Client: The target is a DUF3572 domain-containing protein from Alphaproteobacteria, or possibly one domain of it: MNQELADITALQAVAYLLSDEKRISWLLGETGLSSDELRLSPDNPDILAGILDFLLAHEEILIDFCACNELDPNLLQQIRPFFPGAYQEFHTP

The starting binder is a nanobody, numbered sequentially along its chain: QVQLQESGGGLVQPGGSLRLSCAASGSSFDILFMGWYRQVPGKERELVATITGSGRRLFADSARGRFTISRGNAKNTVYLQMNNLKPEDTAVYYCWSLIFSDTYEQTWGQGTQVTVSS

The two are predicted to dock like this:
Amino acid sequence: MNQELADITALQAVAYLLSDEKRISWLLGETGLSSDELRLSPDNPDILAGILDFLLAHEEILIDFCACNELDPNLLQQIRPFFPGAYQEFHTP
Amino acid sequence: QVQLQESGGGLVQPGGSLRLSCAASGSSFDILFMGWYRQVPGKERELVATITGSGRRLFADSARGRFTISRGNAKNTVYLQMNNLKPEDTAVYYCWSLIFSDTYEQTWGQGTQVTVSS
Repeated sequence: MNQELADITALQAVAYLLSDEKRISWLLGETGLSSDELRLSPDNPDILAGILDFLLAHEEILIDFCACNELDPNLLQQIRPFFPGAYQEFHTP
Repeated sequence: QVQLQESGGGLVQPGGSLRLSCAASGSSFDILFMGWYRQVPGKERELVATITGSGRRLFADSARGRFTISRGNAKNTVYLQMNNLKPEDTAVYYCWSLIFSDTYEQTWGQGTQVTVSS
């Protein structure tokens, strides 16, 4: 698993979601992504992260996306850390 | 509305090369991504290579190191240079693009056959 595979998978997800107006409205409303930035810079890492989070939150859509692209559904969870906003909790002793 | 026109497919020997071209034409659309998918009969189409609005070029693992993608300056044209072709590369190659007007749409070409055989 590397950054380039993560990026190409995320771009496939962008194209998949952006081809359906109902899903676009749902995506923007749920994620709070800027519609202007999505239009102008859809390969922006923050945009890609939001797209992945949306798919990971909606298993039916995730499975359909993966079936359409012959991808393992677990792949999206594996690539998420390559993008901004992946959490780690830090605990001080 | 945007139309995509492919060319450059054909029959080639294993180890050979082909260059595919795709020209987008139309009005009132922004092209966000342009690239190539391929489809083997009985399977879903798969992404081969894409070039983004920022100029980033991305390749599927099956294409990395063997294929290159480029865009003509000031033109809505992309090229896929395919080198060291293998029988596994036999497929219909579709130009595709993610476009924006009032909505986002995927646009597809009609496909061009690439056959890698002796």

Where does it sit?

Consultant: Mainly on a helical face of the target, from Glu4 to Ile24, and on a neighboring patch that includes Arg39 and the loop residues Pro42 and Asp43. All structures and binding effects here are computed, and none is measured.

Client: What does Tyr104Ile do in the binder's CDR3?

Consultant: Tyr104 lies against the target's Leu18, Ile24 and Arg39 and hydrogen-bonds to the Arg39 backbone. The swap is predicted to impair binding severely, and no reliable bound structure emerges. Isoleucine is greasy too, but probably lacks the reach, and has no hydroxyl to offer.

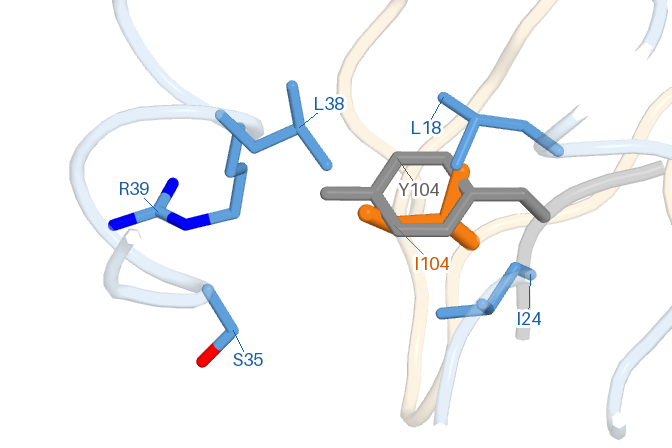
Tyr104Ile near Leu18, Ile24 and Arg39, with the old side chain gray, the new one orange and target residues blue. These views use one predicted model apiece and draw its polar contacts as dashes; the description keeps to bonds found in a majority of the models.

Client: And Arg56Ser, in CDR2?

Consultant: Arg56 forms a salt bridge with the target's Asp7. This mutant underperforms in silico. Serine hydrogen-bonds to the target's Asp43, and the binder's Leu32 gains contact with Arg39, but these apparently cannot replace the charge pair.

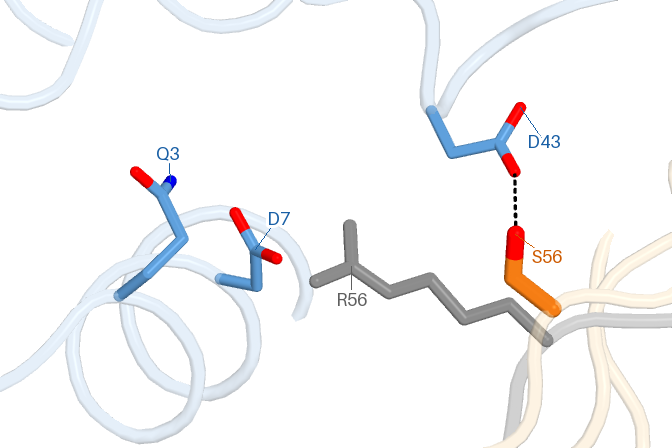
Arg56Ser with the target's Asp7 and Asp43.

Client: What about Thr103Arg, in CDR3?

Consultant: Thr103 only grazes the target's Glu21. Here the swap is predicted to improve binding. Arginine rests against Glu21 and forms a salt bridge, so its length and positive charge probably engage an acid that threonine leaves unused. This mutant becomes the current lead.

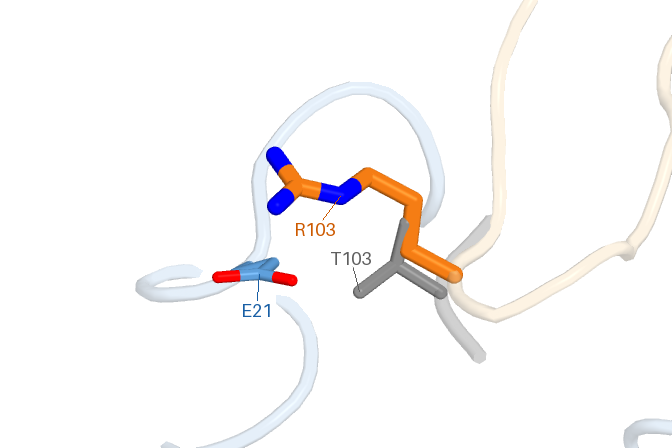
Thr103Arg beside the target's Glu21.

Client: How does Leu32Phe fare on that background?

Consultant: Leu32, in CDR1, sits against the target's Pro42. The mutant underperforms the current lead in silico. Phenylalanine keeps Pro42 and also reaches Arg39, so the contacts alone do not explain the setback. Leucine stays.

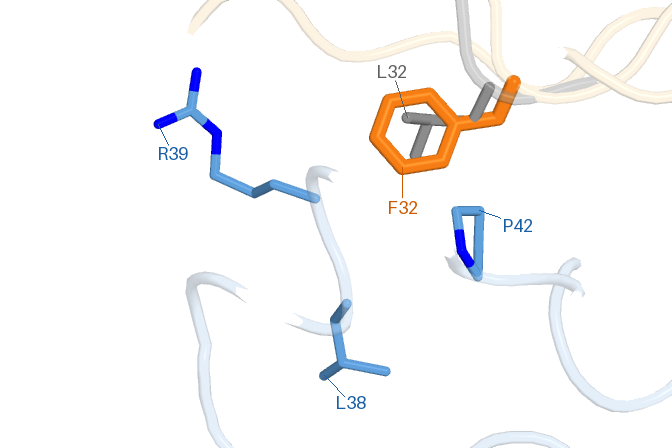
Leu32Phe near the target's Arg39 and Pro42.

Client: What happens with Leu98Val?

Consultant: In the current lead, this CDR3 leucine touches the target's Ala15. Valine is predicted to impair binding. It contacts both Ala15 and Leu18, and the binder's Leu32 picks up Arg39. However, the binder's Gln106 loses its packing and backbone hydrogen bond with Ala15, and Arg56 loses a hydrogen bond to the Asp43 backbone. The smaller side chain may let the interface settle differently.

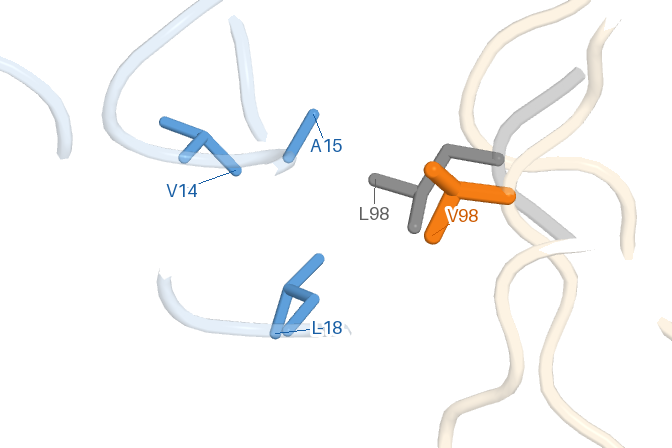
Leu98Val facing the target's Val14, Ala15 and Leu18.

Client: And Arg56Asp?

Consultant: Arg56 currently pairs with the target's Asp7 and hydrogen-bonds to the Asp43 backbone. In silico, the mutant underperforms. The salt bridge disappears, a negative charge lands near Asp43, and the binder's Leu98 loses touch with Ala15. Repulsion from this acidic patch is a likely contributor.

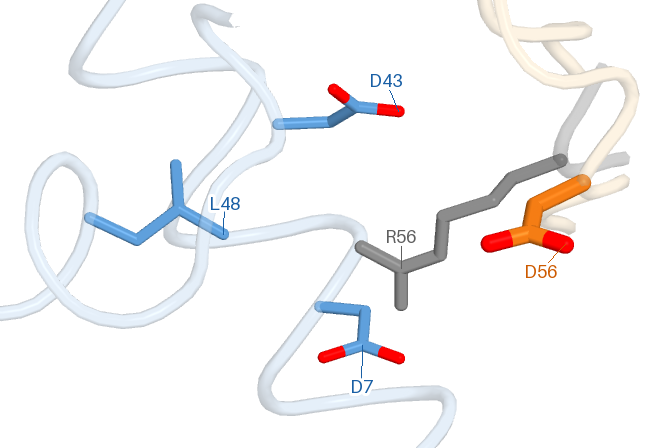
Arg56Asp with the target's Asp7 and Asp43.

Client: What does Phe33Gly do in CDR1?

Consultant: Phe33 nestles among the target's Leu11, Val14 and Pro42. The swap is predicted to impair binding drastically, leaving no trustworthy placement of the binder. Removing the ring presumably empties a hydrophobic contact that spans the target's helix and loop.

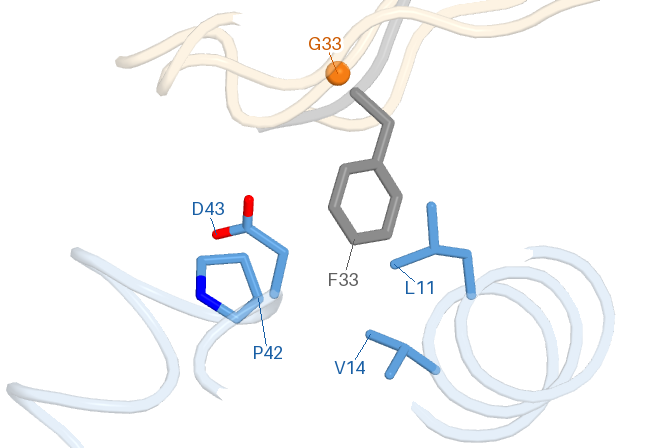
Phe33Gly laid onto the earlier design's pose, with the target's Leu11, Val14 and Pro42.

Client: How about Ser54Asn, in CDR2?

Consultant: Ser54 hydrogen-bonds to the target's Asp43. Predicted binding is essentially unchanged. Asparagine bonds to the same residue, suggesting that either small polar side chain serves. The current lead keeps serine.

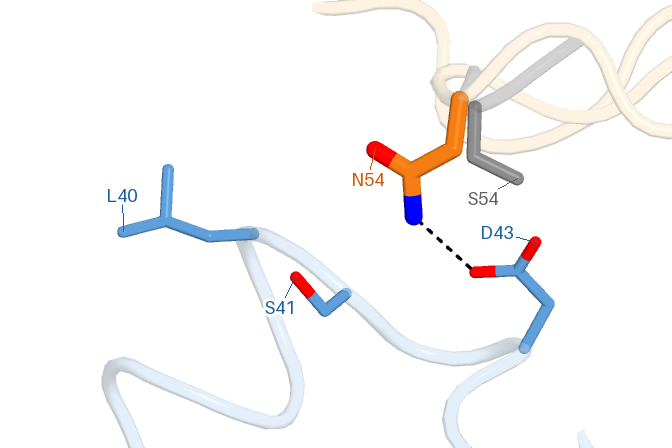
Ser54Asn beside the target's Ser41 and Asp43.

Client: And Arg56Lys?

Consultant: This replaces the arginine that contacts the target's Asp7 and the Asp43 backbone. The mutant is level with the current lead in silico. Lysine keeps the Asp7 salt bridge, though the backbone bond goes, as does the binder's Gln106 packing on Ala15. Taken with serine and aspartate, this points to positive charge as what matters here. Arginine is retained.

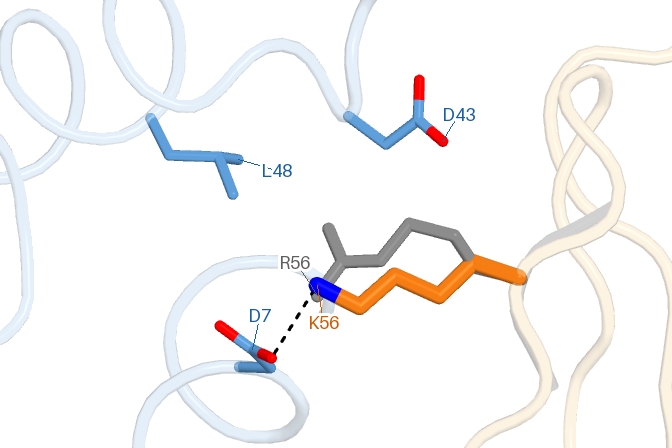
Arg56Lys with the target's Asp7 and Asp43.

Client: What comes of Phe33Val?

Consultant: The ring being replaced is the one against the target's Leu11, Val14 and Pro42. The mutant underperforms in silico by a wide margin, with no dependable model of the complex. Since valine fares like glycine, some hydrophobicity seems insufficient without phenylalanine's size or flat shape.

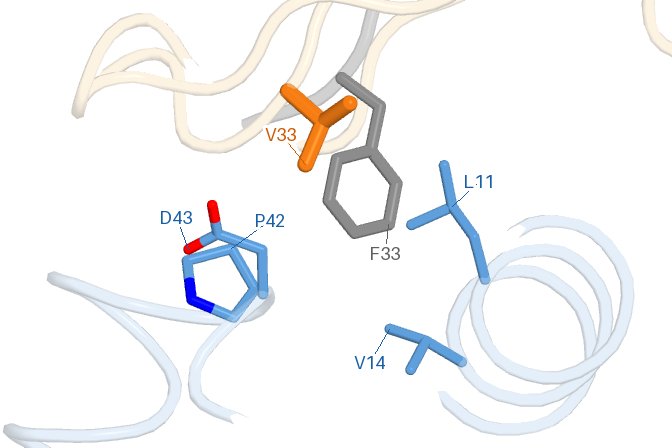
Phe33Val near the target's Leu11, Val14 and Pro42.

Client: What about Thr50Leu, in CDR2?

Consultant: Thr50 hardly reaches the target's Leu11. The mutant outperforms the current lead in silico. Leucine packs against Leu11, probably filling space that the shorter, polar threonine leaves open, although the binder's Arg56 gives up its bond to the Asp43 backbone. The current lead now carries Thr50Leu/Thr103Arg.

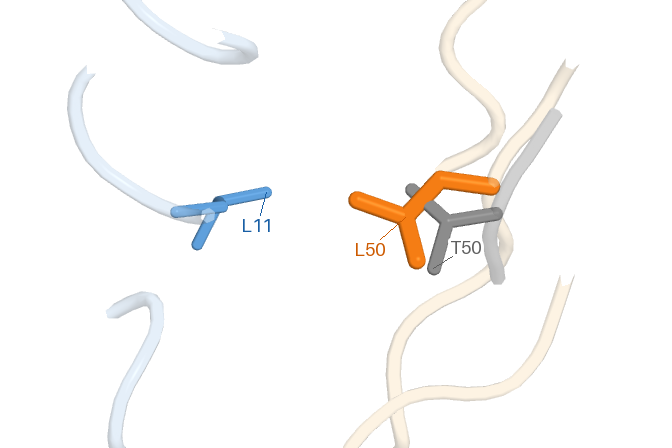
Thr50Leu beside the target's Leu11.

Client: And Leu98Phe?

Consultant: Leu98 still rests on the target's Ala15. This swap is predicted to improve binding. The ring covers Val14, Ala15 and Leu18, while the binder's Gln106 loses a hydrogen bond to Ser19. With valine behind leucine and phenylalanine ahead, this surface appears to reward hydrophobic bulk. The swap joins the current lead.

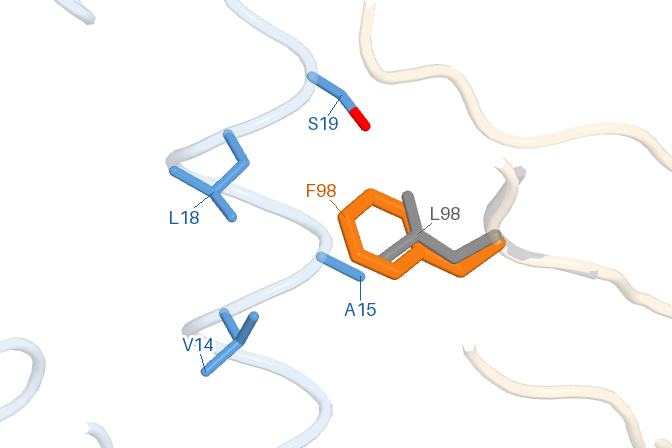
Leu98Phe facing the target's Val14, Ala15 and Leu18.

Client: How does Glu105Gln compare?

Consultant: Glu105, in CDR3, just brushes the target's Ser19. The computed outcome is about the same. Glutamine is equally peripheral, so the charge probably matters little here, and glutamate stays.

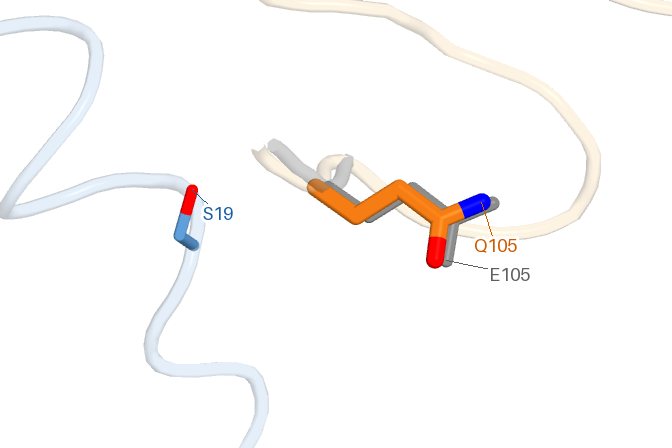
Glu105Gln near the target's Ser19.

Client: What does Arg57Lys do?

Consultant: Arg57, in CDR2, makes only marginal contact with the target's Glu4. The swap has no appreciable effect on predicted binding. Lysine keeps the charge and the same glancing contact, which likely explains the tie. It is not carried forward.

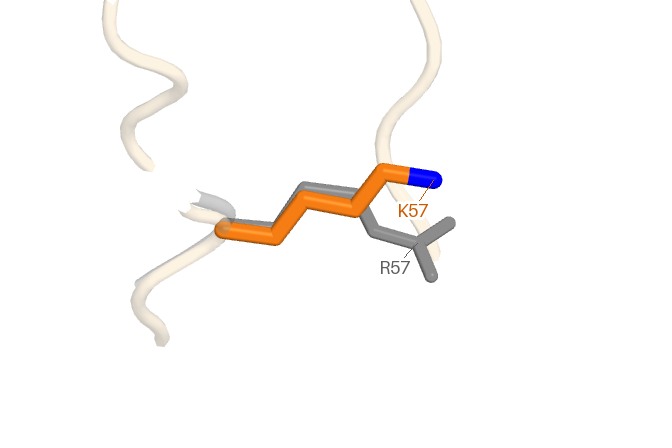
Arg57Lys, with no target residue close enough to be drawn.

Client: And Tyr104Val?

Consultant: Tyr104 still contacts the target's Leu18, Ile24 and Arg39, including the backbone hydrogen bond. Valine is predicted to impair binding greatly, and no credible bound arrangement is found. As with isoleucine, a short branched side chain seems unable to span this site. Both swaps remove ring and hydroxyl together, so their contributions cannot be separated.

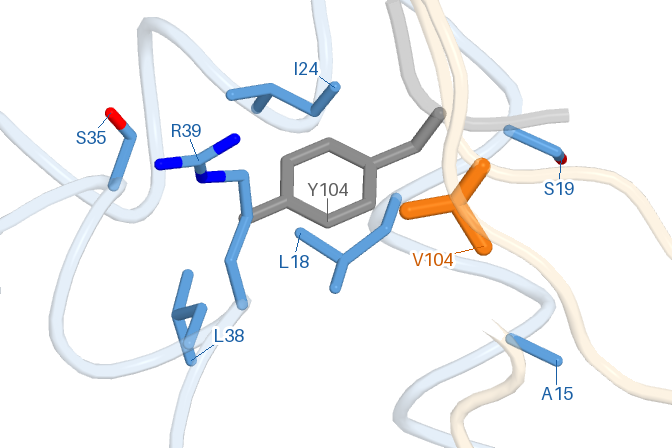
Tyr104Val near the target's Leu18, Ile24 and Arg39.

Client: What about Phe59His?

Consultant: Phe59, in CDR2, hydrogen-bonds through its backbone to the target's Glu4. The mutant matches the current lead in silico. Histidine preserves that bond, plausibly because it does not depend on the side chain. Phenylalanine remains.

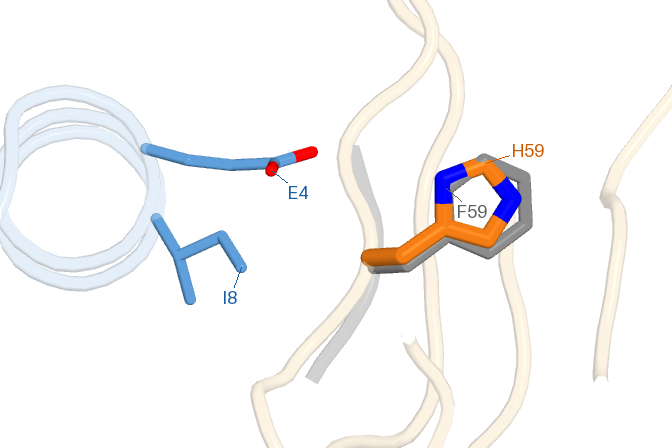
Phe59His with the target's Glu4 and Ile8.

Client: Which design comes out best overall?

Consultant: The one carrying Thr50Leu/Leu98Phe/Thr103Arg, which far outperforms the starting binder in silico and has a confidently modelled interface. Arg103 still lies against the target's Glu21 there, though their salt bridge is no longer seen.

Its sequence is: QVQLQESGGGLVQPGGSLRLSCAASGSSFDILFMGWYRQVPGKERELVALITGSGRRLFADSARGRFTISRGNAKNTVYLQMNNLKPEDTAVYYCWSFIFSDRYEQTWGQGTQVTVSS

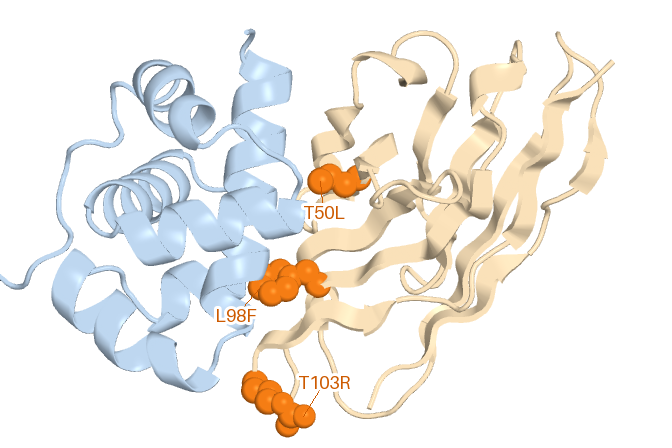
The whole final complex, with the target pale blue, the binder pale orange and the side chains that differ from the start as orange spheres.

Client: So what does this target want from a binder?

Consultant: The predictions favor large hydrophobic side chains over its nonpolar face. The binder's Phe33, on Leu11, Val14 and Pro42, and Tyr104, on Leu18, Ile24 and Arg39, appear to be the anchors. Leucine at binder position 50 adds packing on the target's Leu11, and phenylalanine at 98 covers Val14, Ala15 and Leu18.

Around that core, they favor arginine or lysine at binder position 56 facing Asp7, arginine at 103 beside Glu21, and serine or asparagine at 54 for Asp43. Binder positions 57, 59 and 105 tolerate the conservative swaps tried.

They disfavor shrinking the side chains at 33, 98 or 104, and removing or reversing the positive charge at 56. Nor is bulk welcome everywhere: at 32, the predictions prefer leucine to phenylalanine.